Interviewer: The target is a GNAT family N-acetyltransferase from Arsenicicoccus: MTDVQVTNNPEQHRYEARIDGELAGFAEYQLTDDLAEFTHTEVDPAFEGKGVGSALARYGLDDVREQGTRKVKPTCPFIKGWIERHREYEPLVYGG

The starting nanobody, numbered sequentially along its chain, is: QVQLVESGGGLVQAGGSLRLSCAASGSISSFSSMGWYRQAPGKQREVVATSSIHFPTHYADSVKGRFTISRDNDKNTVDLQMNNLKPEDTADYYCRASDYRYSAESESYWGQGTQVTVSS

A model of the two together, with the target as the first chain:
């Protein structure tokens, strides 16, 4: 299995995924007091098929849930589709 | 519609060099990622090198130090300089371009390929 390491980069407003130290993808967000809006997700085509997008979605959504201060607004098509396929995250969604 | 056309392939002796070029029908600055992939007979297609607006340049371990990817906005091309070629580099080489607007795996465009054969 490929190990995808995800971290939060608050200075860049994004979660970042790395494989063997190389940046493989990111999920950008914008925050207000009440919302974490996931706006754009991008995976480096060199790392496609390695679960990078899924790791970003899981880590980012879990992080928002663990902090407990915000709901999620998934304007990024990838994160929106991820939540539709992983309905355990639906209670976290703003208006959902 | 975007078209990608590869050129520069051919037969070369081990230790030699080739330069592949990928010409795009549209401006290459509009793509978030462009790269070179290769497929040897009986093997899966693999990444060789990628150049991206949002990611560091990536090289497969097997080509690091020997291959260099570059973009030329004036010529609207993405090139792969291949030095110190080895028989293991024999493959069909394909150019790929990706548009970053919509998803984690955005739309990609592929060229028809150019054959590289490295003889010992």
């Amino acid at each position: 299995m490929t190990d995808v390491q995800v971290t939060n980069n608050p200075e860049q407003h994004r979660y970042e995924a790395r494989i063997d130290g190389e940046l493989a993808g990111f999920a950008e967000y914008q925050l207000t007091d009440d919302l974490a809006e996931f706006t754009h997700t991008e995976v480096d085509p060199a790392f496609e098929g390695k679960g990078v997008g899924s790791a970003l979605a899981r880590y980012g959504l879990d992080d928002v849930r663990e902090q407990g201060t915000r709901k999620v607004k998934p304007t990024c098509p990838f994160i929106k589709g991820w939540i539709e396929r992983h309905r355990e995250y639906e209670p976290l969604v703003y208006g959902g | 519609q975007v078209q990608l056309v590869e050129s520069g392939g051919g037969l070369v002796q081990a230790g030699g060099s080739l330069r592949l070029s990928c010409a795009a029908s549209g401006s290459i600055s509009s793509f978030s990622s462009m790269g070179w992939y290769r497929q040897a007979p009986g093997k899966q297609r693999e990444v060789v090198a990628t150049s991206s607006i949002h990611f560091p340049t990536h090289y497969a371990d097997s080509v690091k130090g020997r291959f260099t990817i570059s973009r030329d906005n004036d010529k609207n091309t993405v090139d792969l300089q291949m030095n110190n070629l080895k028989p293991e580099d024999t493959a069909d080489y394909y150019c790929r371009a990706s548009d970053y607007r919509y998803s984690a795996e955005s739309e990609s465009y592929w060229g028809q390929g150019t054959q590289v054969t490295v003889s010992s």

Designer: All structures and outcomes here are computed predictions, untested by experiment.

Interviewer: The binder's Ser33 in CDR1 rests on target Pro45, and its Arg101 in CDR3 grazes target His40. Is binding enhanced by S33V with R101H?

Designer: No, predicted binding is greatly diminished. The mutant has no reliable placement on the target, so I cannot blame either edit individually.

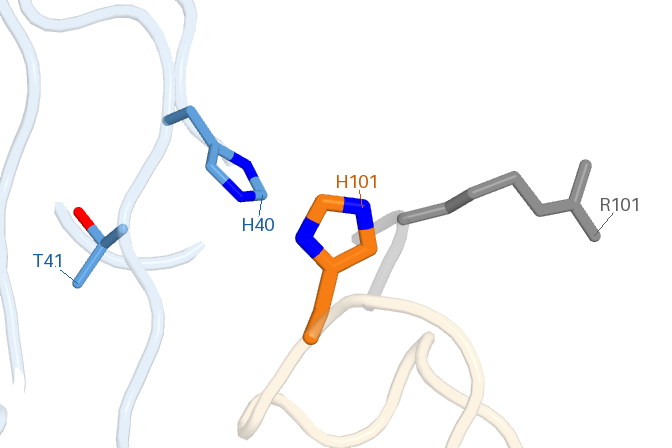
R101H overlaid on the earlier pose near target His40 and Thr41, with the old side chain gray, the new one orange and target residues blue. Each close-up shows one of several predicted models, with close polar atoms joined by dashes; the description keeps to bonds found in a majority of the models.

Interviewer: Back on the starting binder, His54 in CDR2 lies against target Phe26 and Glu42, hydrogen bonding to the latter, while Ser32 brushes that glutamate. Would it bind better or worse after S32A, H54F and R101G?

Designer: Better, as modelled, and this becomes the incumbent. Phe54 lies against target Phe26, His40 and Glu42, while Ala32 makes no lasting contact. CDR3 trades its Tyr100 and Ala104 packing for backbone hydrogen bonds, from Gly101 to target Glu42 and from Tyr102 to target Thr41. Glycine may let the loop approach that strand, though the edits share the credit.

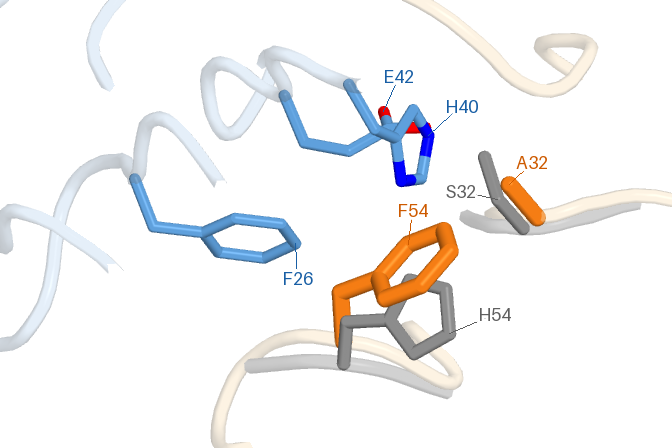
H54F and S32A with target Phe26, His40 and Glu42.

Interviewer: His58 in CDR2 hydrogen bonds to target Glu22 and touches Ala46. Does H58R impair binding?

Designer: No, it improves predicted binding and is carried forward. Arg58 forms salt bridges with target Glu22 and Asp44, hydrogen bonds to the Leu23 backbone, and lies against Ala46 and Phe47. A long, positive side chain probably suits this spot because it reaches both acids.

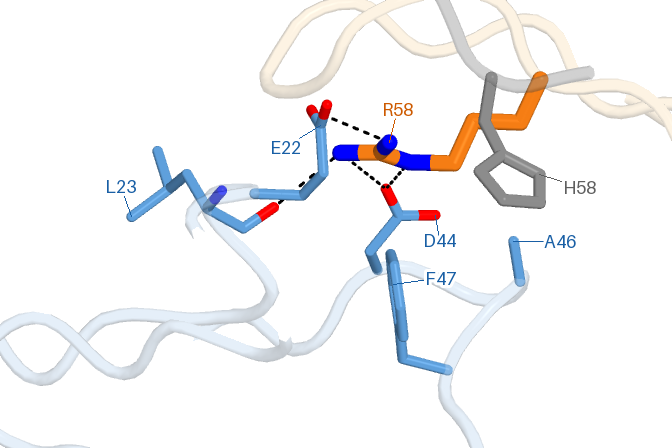
H58R with target Glu22, Leu23, Asp44, Ala46 and Phe47.

Interviewer: Beside the binder's Phe54, Phe55 covers target Leu23 through Phe26 and Glu42 through Asp44, and Gly101 bonds to target Glu42. Characterise the outcome of F54Y, F55Y and G101A.

Designer: Severely impaired binding is predicted, with no dependable pose. The added hydroxyls or methyl group may crowd a close fit, but I cannot separate their effects.

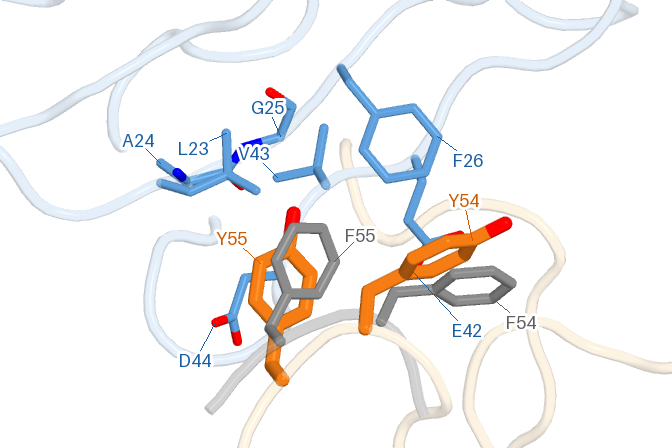
F55Y and F54Y with target Leu23 through Phe26 and Glu42 through Asp44.

Interviewer: Besides its backbone bond, the binder's Tyr102 contacts target Thr41, Glu42, Val43 and Phe78. Is binding enhanced by Y102H together with F54T?

Designer: No, it is expected to fall sharply. Thr54 hydrogen bonds to target Glu42 but loses His40, and His102 only skims target Pro77. The binder shifts, gaining contact with target Pro45 and losing its Gly101 bond. The larger rings may be what holds it in position.

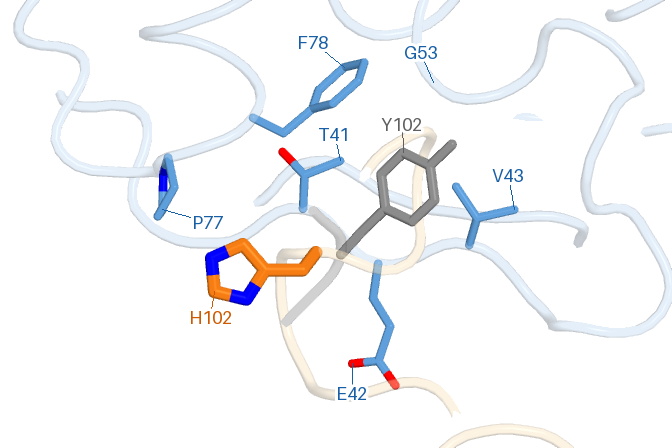
Y102H with target Thr41, Glu42, Val43, Pro77 and Phe78.

Interviewer: The incumbent's Phe54 meets target Phe26, His40 and Glu42, and its Tyr100 just reaches that glutamate. Better or worse after F54L and Y100T?

Designer: Much worse, the prediction says. Leu54 keeps only target Glu42, Thr100 has no stable contact, and both CDR3 backbone bonds disappear. Leucine is hydrophobic but probably cannot replace a flat ring here.

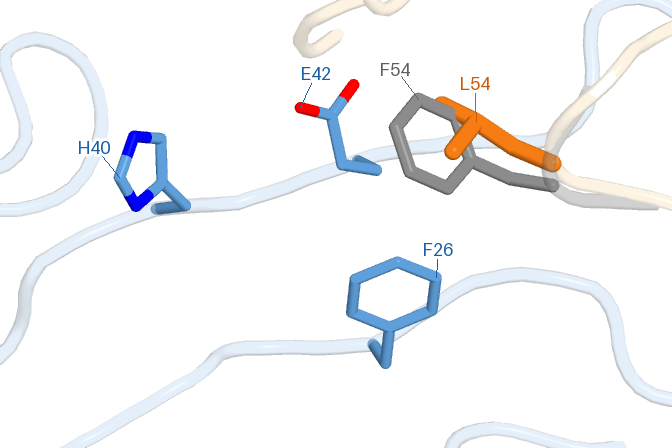
F54L with target Phe26, His40 and Glu42.

Interviewer: The binder's Phe55 spans two target strands, and its Tyr102 reaches target Phe78. Does F55Q with Y102N impair binding?

Designer: Yes, modelled binding is badly impaired, and no convincing pose emerges. Polar amides presumably lack the broad surface those rings supply.

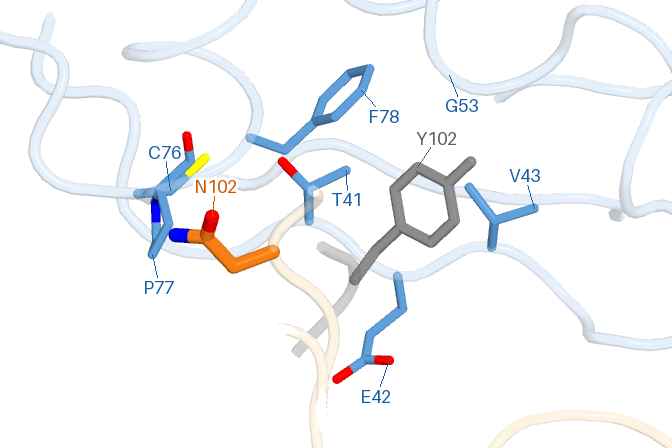
Y102N overlaid on the earlier pose, with target residues including Thr41, Val43 and Phe78.

Interviewer: Ile53 in CDR2 and Glu105 and Ser106 in CDR3 make no persistent target contact. How would you characterise I53V, E105G and S106G?

Designer: Impaired binding, by prediction. The binder's Ser103 and Ala104 gain target Val43 and Phe78 respectively, but Tyr102 loses its backbone bond and its packing against target Thr41 and Glu42. Adjacent glycines may let the loop settle differently.

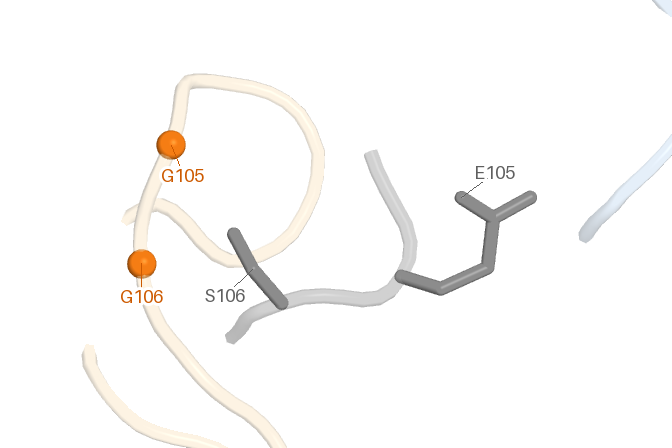
E105G and S106G, with the earlier binder overlaid on the new pose and no target residue close enough to draw.

Interviewer: The binder's Arg58 pairs with target Glu22 and Asp44, next to the patch under Phe55. Is binding enhanced by F55L with R58I?

Designer: No, computed binding is far weaker, without a trustworthy pose. Isoleucine cannot form salt bridges and leucine offers less surface than phenylalanine, so either loss could matter.

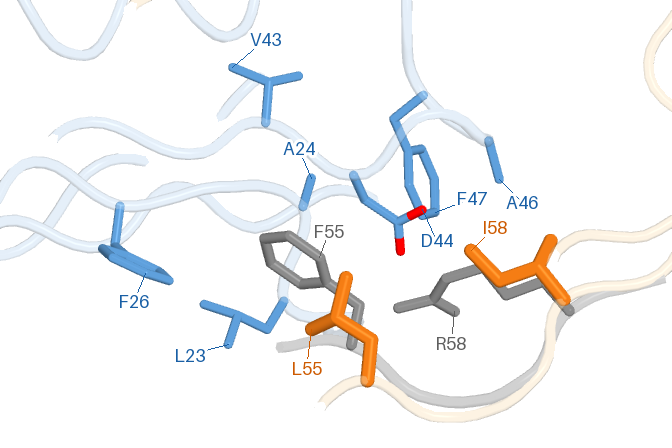
F55L and R58I overlaid on the earlier pose, with target residues including Leu23, Phe26, Asp44 and Phe47.

Interviewer: Glu107 in CDR3 has no regular target partner, whereas Phe54 sits against target Phe26, His40 and Glu42. Would binding be better or worse after F54L and E107P?

Designer: Far worse, apparently, in the prediction. Leu54 again retains only target Glu42, and Tyr102 loses its bond to target Thr41. Proline may strain the loop, but the repeated result casts suspicion on leucine.

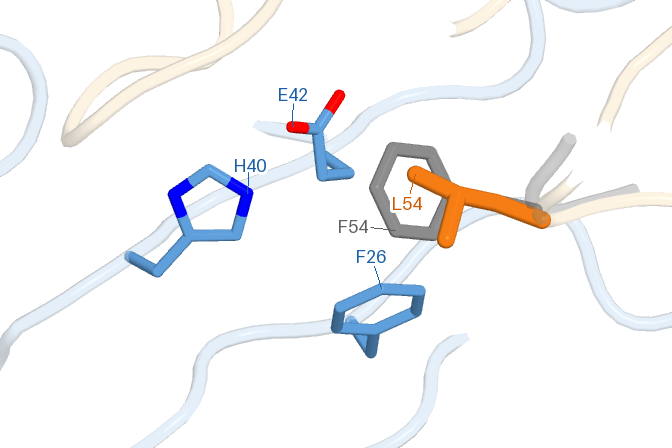
F54L beside target Phe26, His40 and Glu42.

Interviewer: The binder's Thr50 lightly touches target Asp44 through Ala46, and its Arg96 forms a salt bridge with target Glu48. Do T50I and R96Y, plus F55I over the strands, impair binding?

Designer: Yes, predicted binding is heavily impaired, and the placement is uncertain. Removing both a charge pair and the Phe55 ring could explain it.

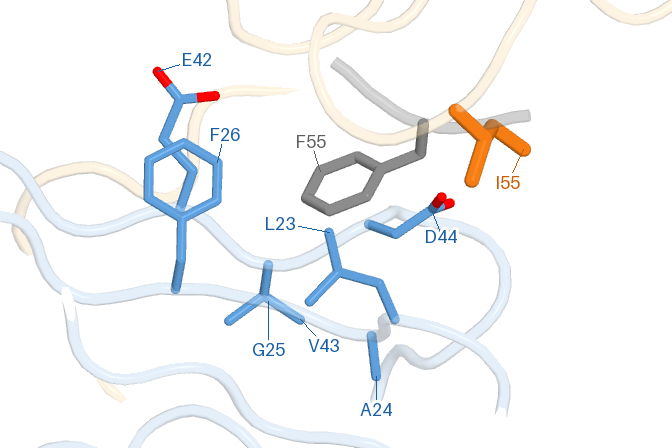
F55I with target Leu23 through Phe26 and Glu42 through Asp44.

Interviewer: The binder's Gly101 bonds to target Glu42 through its backbone. Characterise G101Y alone.

Designer: Greatly impaired binding, as computed. Tyr101 merely brushes target His40 and Glu42, the bond is gone, and Tyr102 also loses that glutamate. The loop probably needs glycine's small size or backbone freedom here.

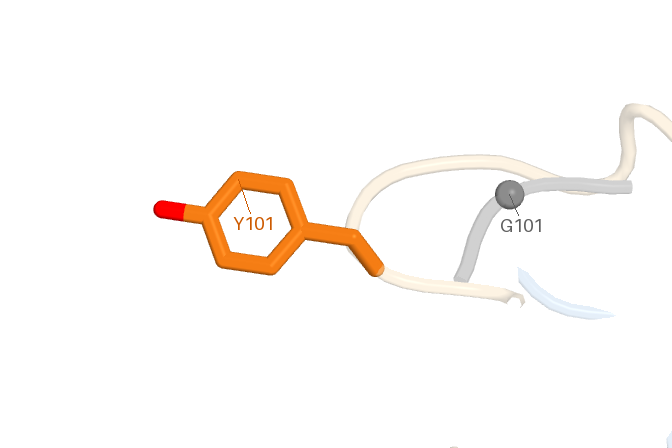
G101Y, with the earlier binder overlaid on the new pose and no target residue near enough to draw.

Interviewer: Asp99 and Glu105 in CDR3 have no steady hold on the target. Is binding enhanced by D99E with E105G?

Designer: No, it is predicted to be essentially unaltered, so the incumbent stays. Neither new residue engages the target, which may explain the tolerance.

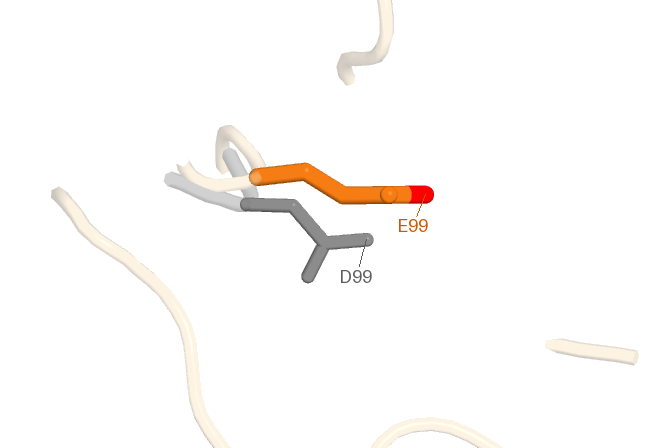
D99E, with no target residue within drawing range.

Interviewer: With Phe54 against target Phe26, His40 and Glu42, would the binder do better or worse after F54Y alone?

Designer: Worse, as modelled. Tyr54 touches the same residues, so the contacts do not explain the drop.

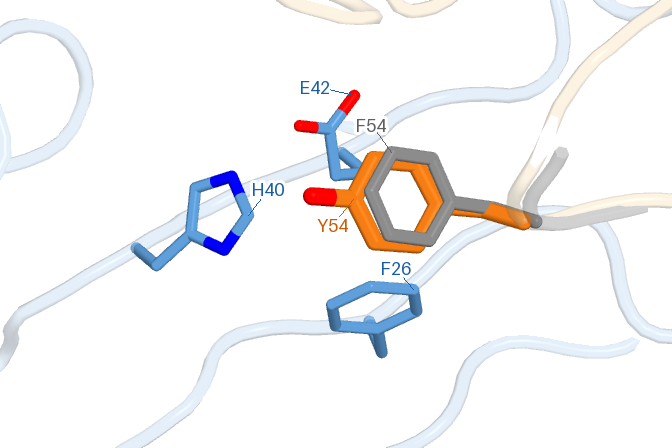
F54Y with target Phe26, His40 and Glu42.

Interviewer: Ser103 in CDR3, like Glu105, lacks a consistent target contact. Does S103G with E105G impair binding?

Designer: No, it improves expected binding and becomes the incumbent. Gly103 grazes target Phe78, Gly105 remains unengaged, and Tyr102 stops packing against target Glu42. Those contacts hardly explain a gain, but the loop may bend more comfortably. E105G brings no benefit alongside D99E, which hints at S103G without isolating it.

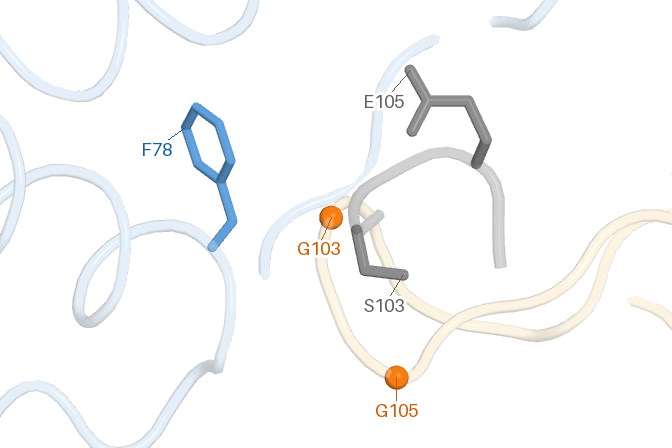
S103G and E105G with target Phe78.

Interviewer: In this incumbent, Phe54 still meets target Phe26, His40 and Glu42. Characterise F54Y here.

Designer: Essentially unchanged predicted binding, so phenylalanine stays. Tyr54 keeps those partners, and Tyr102 regains target Glu42. The hydroxyl's cost seems to depend on the CDR3 sequence.

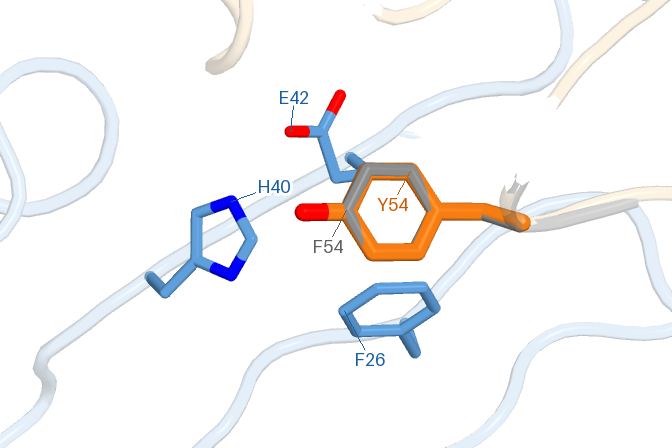
F54Y beside target Phe26, His40 and Glu42.

Interviewer: The binder's Ser106 still makes no lasting target contact. Is binding enhanced by S106G?

Designer: No, it is diminished in the prediction. Gly106 finds no partner either, but Tyr102 leaves target Thr41 for Pro45 and Glu48, and Arg58 loses target Ala46. Both mutants carrying S106G lose the Tyr102 backbone bond, suggesting that serine helps shape the loop.

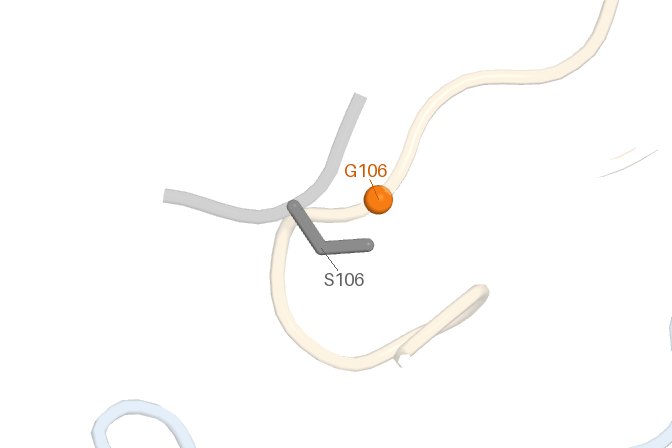
S106G, with no target residue close enough to show.

Interviewer: Which design is best overall?

Designer: The incumbent, carrying S32A, H54F, H58R, R101G, S103G and E105G, is predicted to bind far better than the start, with a confidently modelled interface: QVQLVESGGGLVQAGGSLRLSCAASGSISSFASMGWYRQAPGKQREVVATSSIFFPTRYADSVKGRFTISRDNDKNTVDLQMNNLKPEDTADYYCRASDYGYGAGSESYWGQGTQVTVSS

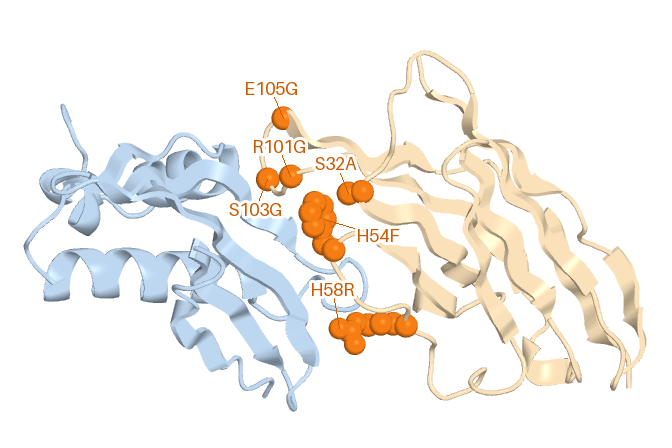
The final complex, with the target pale blue, the binder pale orange and side chains that differ from the start as orange spheres.

Interviewer: What does this target want from a binder?

Designer: The predictions favor aromatic rings over its strands: binder Phe54 against target Phe26, His40 and Glu42, and binder Phe55 across target Leu23 through Phe26 and Glu42 through Asp44. They also favor arginines facing its acids, with Arg58 reaching target Glu22 and Asp44, and Arg96 reaching target Glu48. In CDR3, they favor Gly101 and Tyr102 making backbone hydrogen bonds to target Glu42 and Thr41, with the tyrosine also covering target Val43 and Phe78.

They argue against nonaromatic residues at binder positions 54 and 55 and smaller ones at 102, although those edits always come with others. Tyrosine at 54 is neutral at best, and bulk at 101 is strongly disfavored. Glycine's value depends on its place in the binder's loop: the predictions favor it at 101 and at 103 and 105 together, but prefer serine at 106.